Substitutions in a nanobody against a BrnT family toxin

The target, a BrnT family toxin from Hyphomicrobiales: MGQNATCSWHDEKREIVFRSRGIDFADLEAFFCDSQAIVRLDDRRDYGEQRFNMLAREFGVVLNITFTPRAGRYHLISARIANRKEREIYAEAKR

The starting nanobody (VHH), 118 residues long: QVQLQESGGGLVQAGGSLRLSCAGSGRISSFLYVAWFRQAPGKEREFVSSIFIGNNATVYRDSVKGRFTIARDNAANAVYLQMNSLKPEDTAVYYCAAEELGSDNTYWGQGTQVTVSS

Predicted structure:
């Protein structure tokens, strides 16, 4: 179990996401400070906990970050580059 | 040691409005998030809405989106839930919950009853 001041994660998942997508969970704190971020409940299935998807921009990229609040941190479940539809949603909300 | 207190519940006719408030003994700015949950008799507790303190992002369950609004009131050191266009299916005990940044503890209020008559 890894963590920083704002986020936590399973170390095995951090490695998998980094190797497959080039996204390091340890670098994602700044995305939670995006005042234009869009957060939605992930209710596609019963996960046994409340999961959220966030579209947030930092470092010139929009990410889709899946997280759950846990133990005083945002526990990171997954992260990926936002797809075209999600980038459009993010851009429209800013208007 | 943080204590949360809900207020604003009551009986209202369908189509009516109520405003719930969640006030804490500590500063709201120290929380990671503040959320509302509800539990109707014979049902599991379900998420209603949340506000994330770091970016002020708000989240709503689909069935309340457009009818409910969550917001901070920094002057009152509170979070409120404005509930409009209430329906009988909104009848439940409503709880506020929060976690402090860096704490293992989730704080819950005692709950406030909302009853919507048809």
């Amino acid at each position: 179990m890894g963590q920083n001041a704002t986020c936590s994660w399973h170390d095995e998942k951090r490695e998998i996401v980094f190797r497959s997508r080039g996204i390091d969970f340890a670098d994602l704190e700044a995305f939670f400070c995006d005042s234009q971020a869009i957060v939605r409940l992930d209710d596609r299935r019963d996960y046994g906990e409340q999961r959220f998807n966030m579209l947030a921009r930092e470092f010139g990229v929009v990410l889709n970050i899946t997280f759950t609040p846990r133990a005083g941190r945002y526990h990171l479940i997954s992260a990926r580059i936002a797809n075209r539809k999600e980038r459009e949603i993010y851009a429209e909300a800013k208007r | 040691q943080v204590q949360l207190q809900e207020s604003g519940g009551g009986l209202v006719q369908a189509g009516g409005s109520l405003r719930l408030s969640c006030a804490g003994s500590g500063r709201i700015s120290s929380f990671l998030y503040v959320a509302w949950f509800r539990q109707a008799p014979g049902k599991e507790r379900e998420f209603v809405s949340s506000i994330f303190i770091g970016n002020n992002a708000t989240v709503y369950r689909d069935s309340v989106k457009g009818r409910f609004t969550i917001a901070r009131d920094n002057a009152a050191n509170a979070v409120y839930l404005q509930m409009n266009s209430l329906k009988p299916e909104d009848t439940a005990v409503y709880y506020c919950a929060a976690e402090e940044l860096g704490s293992d503890n989730t704080y819950w209020g005692q709950g406030t009853q909302v009853t919507v008559s048809s």

Numbering runs sequentially along each chain, with no antibody scheme. The site includes a strand surface made of target V39, R40, L41, F52, F67 and P69, and the neighboring stretch from R70 to Y74, which turns at A71 and G72. The binder lays CDR2 and framework F47 against the strands, while CDR1 and CDR3 meet the turn and its flanks.

All structures and binding effects here are computed, and none is measured. Each step makes one substitution in the parent sequence, the best design up to that point, and is compared with it.

1. What does A57D, in the binder's CDR2, do to predicted binding? Result: It is computed to be strongly unfavorable. Alanine rests against target V39, whereas the aspartate variant has no reliable placement on the target. A carboxylate pressed against valine would probably shed water without finding a polar partner.

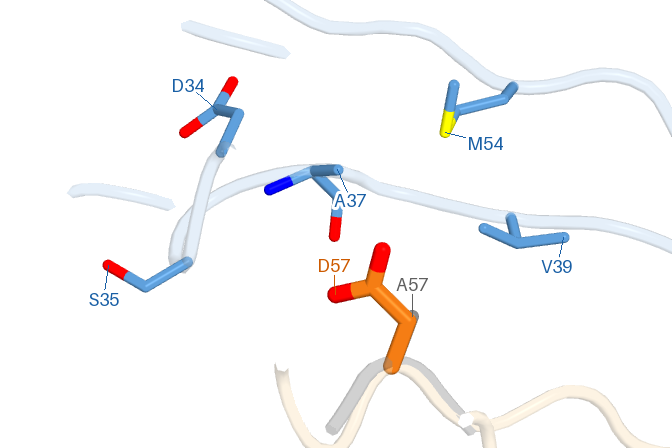
A57D laid onto the parent's pose near target A37, V39 and M54, with the old side chain gray, the new one orange and target residues blue. These views use one predicted model apiece and draw its polar contacts as dashes; the text follows the consensus of the predictions, so the two can differ.

2. How does L101G in CDR3 compare with the parent sequence? Result: It scores below the parent. Leucine brushes target A5, T6 and G72, and glycine keeps only the faint contact with G72. Even light contacts may be useful here, and glycine may also loosen the loop.

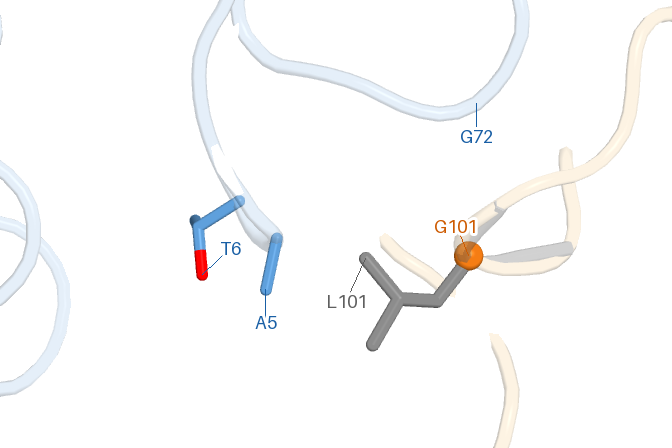
L101G with target A5, T6 and G72.

3. What happens with E99W, also in CDR3? Result: The variant is a poorer predicted binder. Glutamate lies against target R70 and G72 and hydrogen-bonds to the backbone of A71 and G72, while tryptophan merely grazes P69. New contacts, from binder Y33 to target F52 and binder E44 to target Y47, apparently cannot make up for the lost grip on the turn.

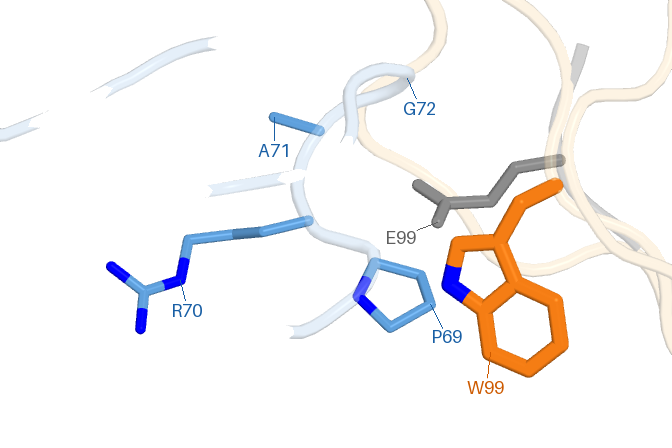
E99W with target P69, R70, A71 and G72.

4. What is the effect of F52G in the binder's CDR2? Result: It is expected to reduce affinity sharply. The binder's phenylalanine nestles among target V39, F52, F67, P69 and Y74, and with glycine no dependable complex emerges. The ring likely forms the center of a hydrophobic cluster that glycine leaves hollow.

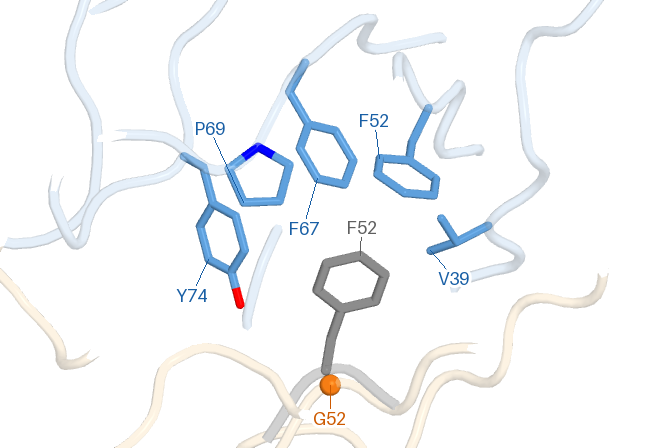
F52G laid onto the parent's pose, with target V39, F52, F67, P69 and Y74.

5. How does V59I in CDR2 fare? Result: It scores far below the parent sequence. Valine sits against target V39, R40, L41 and F52, and the isoleucine variant's binding mode is uncertain. Both side chains are branched and nonpolar, so the fit may be too snug for one more carbon.

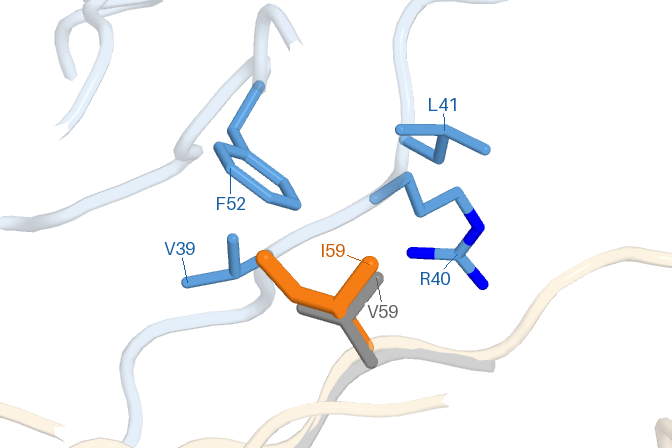
V59I laid onto the parent's pose, with target V39, R40, L41 and F52.

6. What about V59Y at the same position? Result: This is a much poorer predicted binder. Valine's contacts with the target strands again give way to an uncertain pose. With both an aliphatic and an aromatic enlargement faring badly, limited room is the simplest inference.

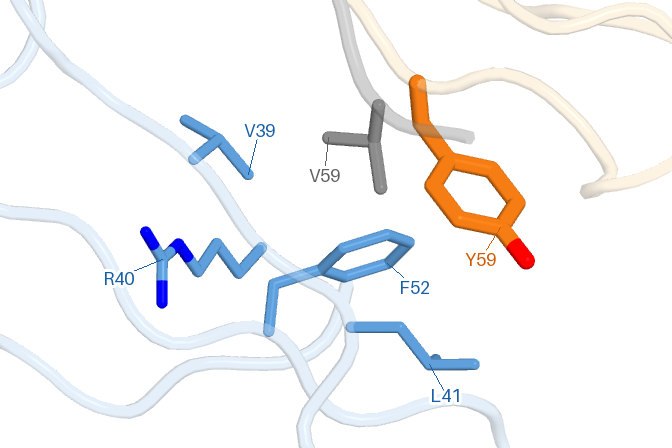
V59Y with target V39, R40, L41 and F52.

7. What follows from G102A in CDR3? Result: The substitution is expected to hurt greatly. Glycine forms a backbone-to-backbone hydrogen bond with target G72, and the alanine variant finds no convincing placement. Alanine has the same backbone groups, so its methyl may crowd the turn or disfavor a loop shape that glycine allows.

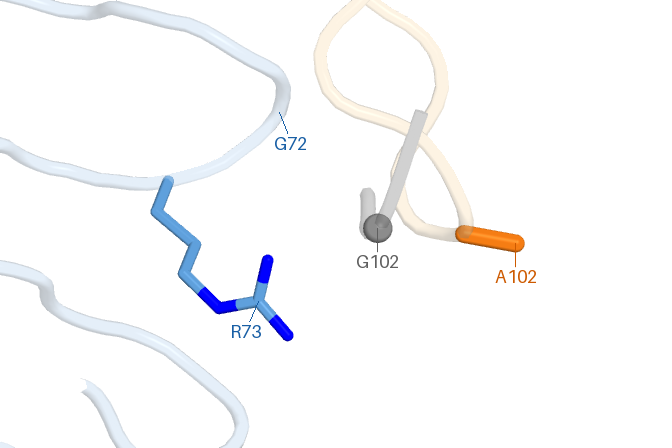
G102A laid onto the parent's pose, with target G72 and R73.

8. Where does N55D, in CDR2, leave the design? Result: It scores far below the parent. Asparagine lightly touches target F32, C33, D34, S35, A37 and M54, while aspartate yields no trustworthy pose. The shape hardly changes, which points to chemistry: a hydrogen-bond donor is lost, and a negative charge arrives near target D34 and backbone carbonyls.

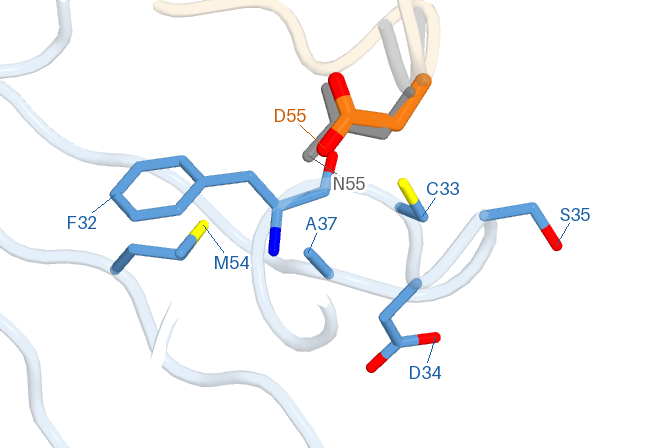
N55D laid onto the parent's pose, with target F32, C33, D34, S35, A37 and M54.

9. What does S50R do in the binder's CDR2? Result: It is computed to be highly unfavorable. Serine only skims target F52, and with arginine the complex cannot be placed reliably. A long, charged side chain is probably hard to accommodate beside this nonpolar patch.

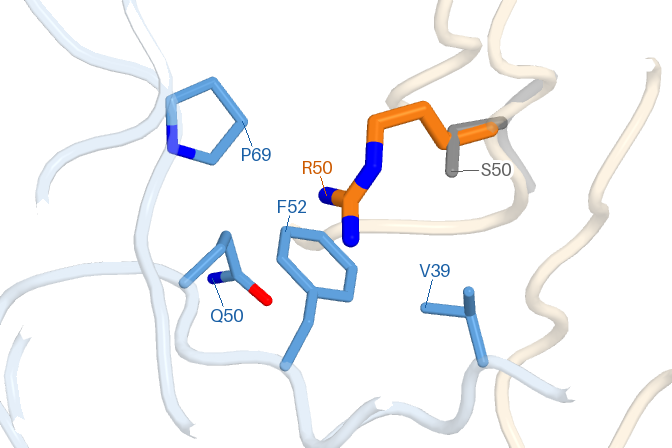
S50R laid onto the parent's pose, with target V39, Q50, F52 and P69.

10. How does lysine at that position, S50K, compare with the parent? Result: It too is expected to reduce affinity greatly. Serine's light contact with target F52 is again replaced by an ill-defined pose. Lysine is slimmer than arginine but also positive, suggesting a shared cost of burying charge.

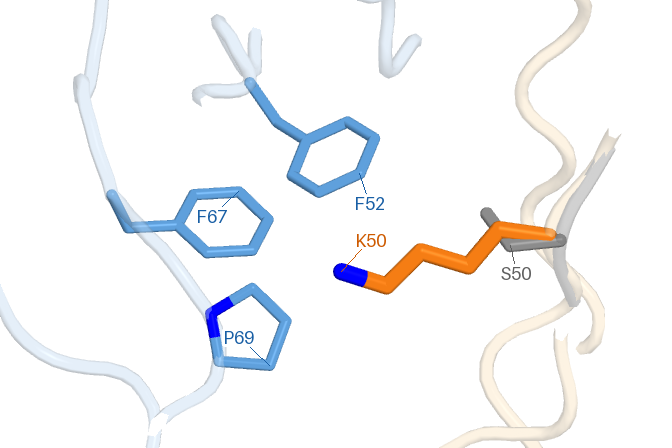
S50K laid onto the parent's pose, with target F52, F67 and P69.

11. What is the outcome of E100L in CDR3? Result: The variant is a better predicted binder and becomes the parent sequence. Glutamate and leucine each make only marginal contact with target G72, and binder F52 loses its packing against target V39. These contacts do not explain the gain, which may come from the loop's shape or charge.

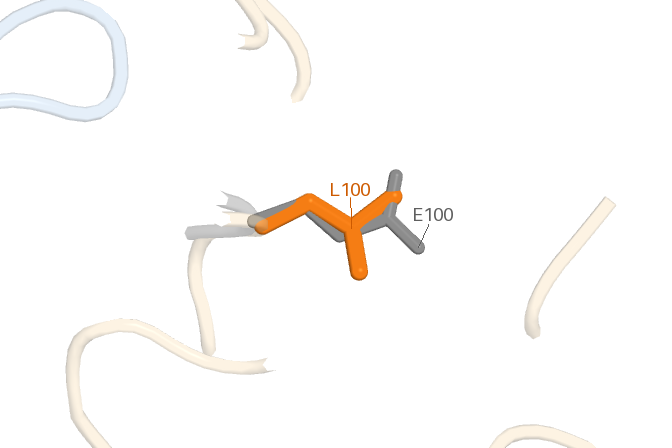
E100L, with no target residue close enough to be drawn.

12. How does L101A in CDR3 fare on this new parent? Result: It is expected to hurt substantially. Leucine now rests on target T6, whereas alanine just grazes G72, and binder D62 comes near the like charge of target D43. Both truncations at position 101 suggest that leucine's reach toward the target's N-terminus matters. They have different parents, so their sizes are not directly comparable.

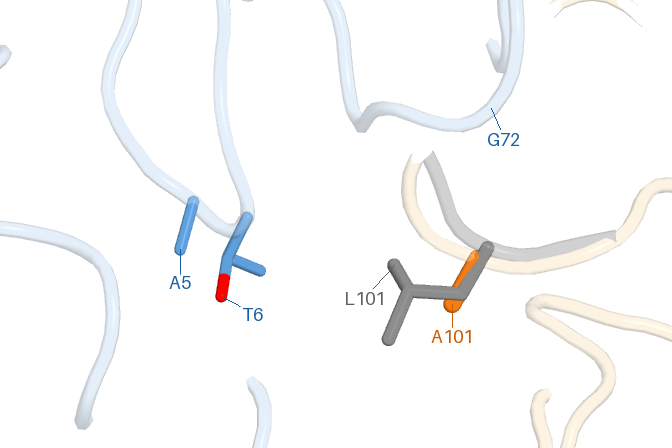
L101A with target A5, T6 and G72.

13. What does D104A, further along CDR3, bring? Result: It is computed to be favorable and joins E100L in the parent sequence. Aspartate and alanine both lie at the fringe of target A71, while binder F52 regains its contact with target V39. The benefit may be indirect, perhaps a small adjustment in how the binder sits.

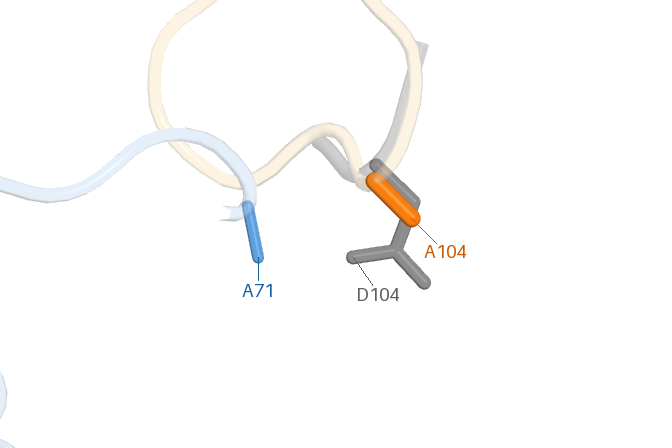
D104A with target A71.

14. What comes of G54M in the binder's CDR2? Result: It scores about level with the parent, which keeps glycine. Glycine brushes target F32, C33 and Y74, while methionine settles against T6, F32 and Y74. There seems to be room, but the added packing may be offset by the cost of ordering a flexible side chain.

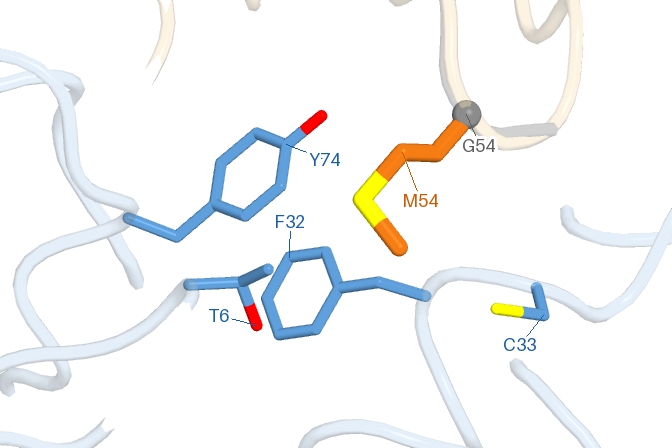
G54M with target T6, F32, C33 and Y74.

15. What is the effect of N55Q in CDR2? Result: It is expected to enhance affinity and is carried forward. In this parent, asparagine lies against target F32 and C33. Glutamine hydrogen-bonds to the backbone of F32 and to Y74 and contacts A37, although binder F52 no longer packs against target Y74. The longer side chain plausibly brings the amide within reach of both partners while staying neutral, unlike the aspartate of step 8.

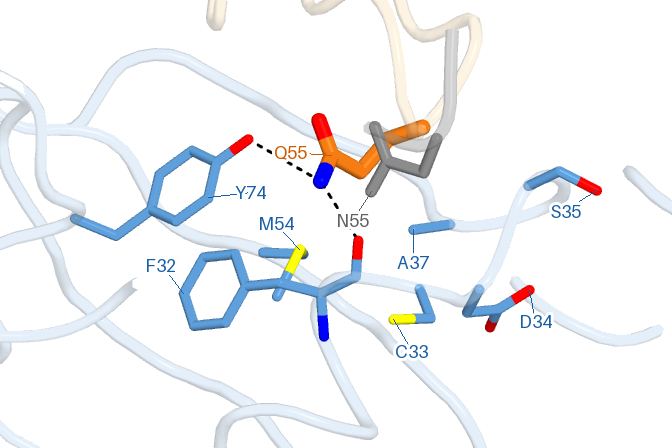
N55Q with target F32, C33, A37 and Y74.

16. How does Y33F in CDR1 compare with the parent sequence? Result: It is a poorer predicted binder. Both rings lie against target P69, so the contacts leave the difference unexplained. The tyrosine hydroxyl may help through solvation or by organizing the binder's own loops.

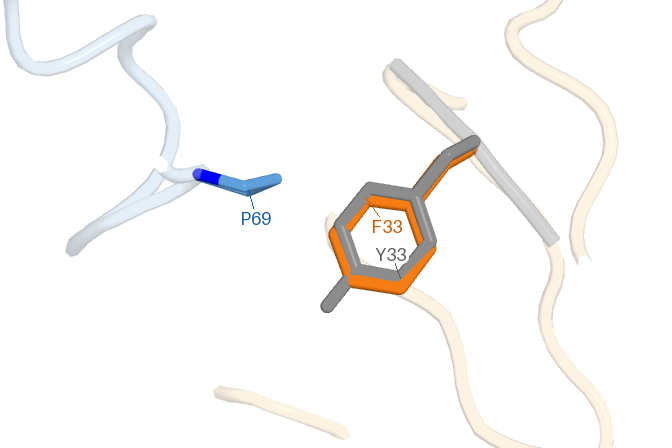
Y33F with target P69.

17. What happens with S50F in the binder's CDR2? Result: It is computed to be roughly neutral, and serine stays. Phenylalanine packs against target F52, which serine only skims, but binder F47 loses its contact with that same residue. One aromatic contact appears to replace another. Since a bulky ring is tolerated, charge explains steps 9 and 10 better than size alone.

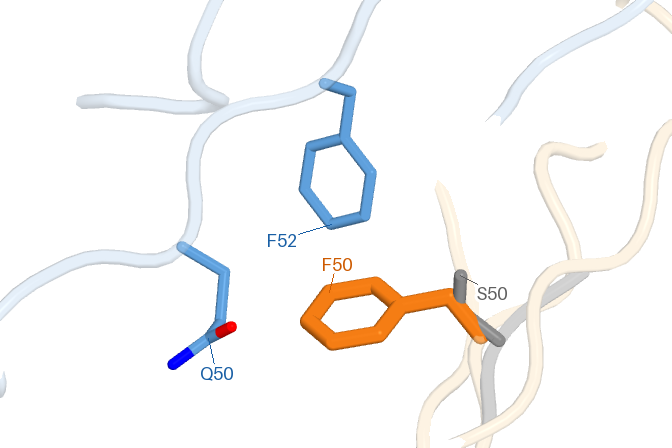
S50F with target Q50 and F52.

The best design overall carries N55Q, E100L and D104A. It scores far above the starting nanobody, and its interface is predicted with confidence.

Its sequence: QVQLQESGGGLVQAGGSLRLSCAGSGRISSFLYVAWFRQAPGKEREFVSSIFIGQNATVYRDSVKGRFTIARDNAANAVYLQMNSLKPEDTAVYYCAAELLGSANTYWGQGTQVTVSS

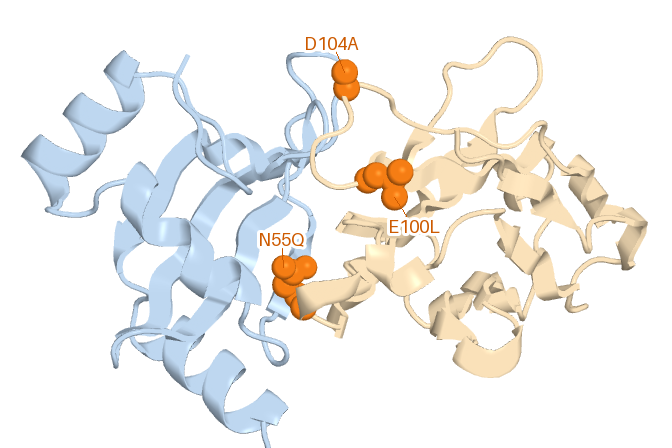
The whole final complex, with the target pale blue, the binder pale orange and the side chains that differ from the start as orange spheres.

What does this target want from a binder? On the strand surface, the predictions favor closely fitted nonpolar side chains. Binder F52 supplies a ring among target V39, F52, F67 and P69, while the small A57 meets V39 and V59 fits against V39, R40, L41 and F52. Binder F47 and L32 also pack against the target, though neither is varied here. Over target P69, tyrosine is preferred to phenylalanine at binder position 33.

At the target's A71 and G72 turn, the predictions favor hydrogen bonds to the backbone, made by the side chain of binder E99 and the backbone of G102 and S103. They also favor leucine at 101, reaching target T6, and glutamine at 55, linking target F32 and Y74. Leucine at 100 and alanine at 104 are preferred to the original acidic residues, for reasons the contacts leave unclear.

The changes to avoid, according to the predictions, are positive charge at binder position 50, aspartate at 55 or 57, larger side chains at 59 or 102, tryptophan at 99 and truncation at 52 or 101. Extra hydrophobic contact at 50 or 54 brings no computed gain by itself.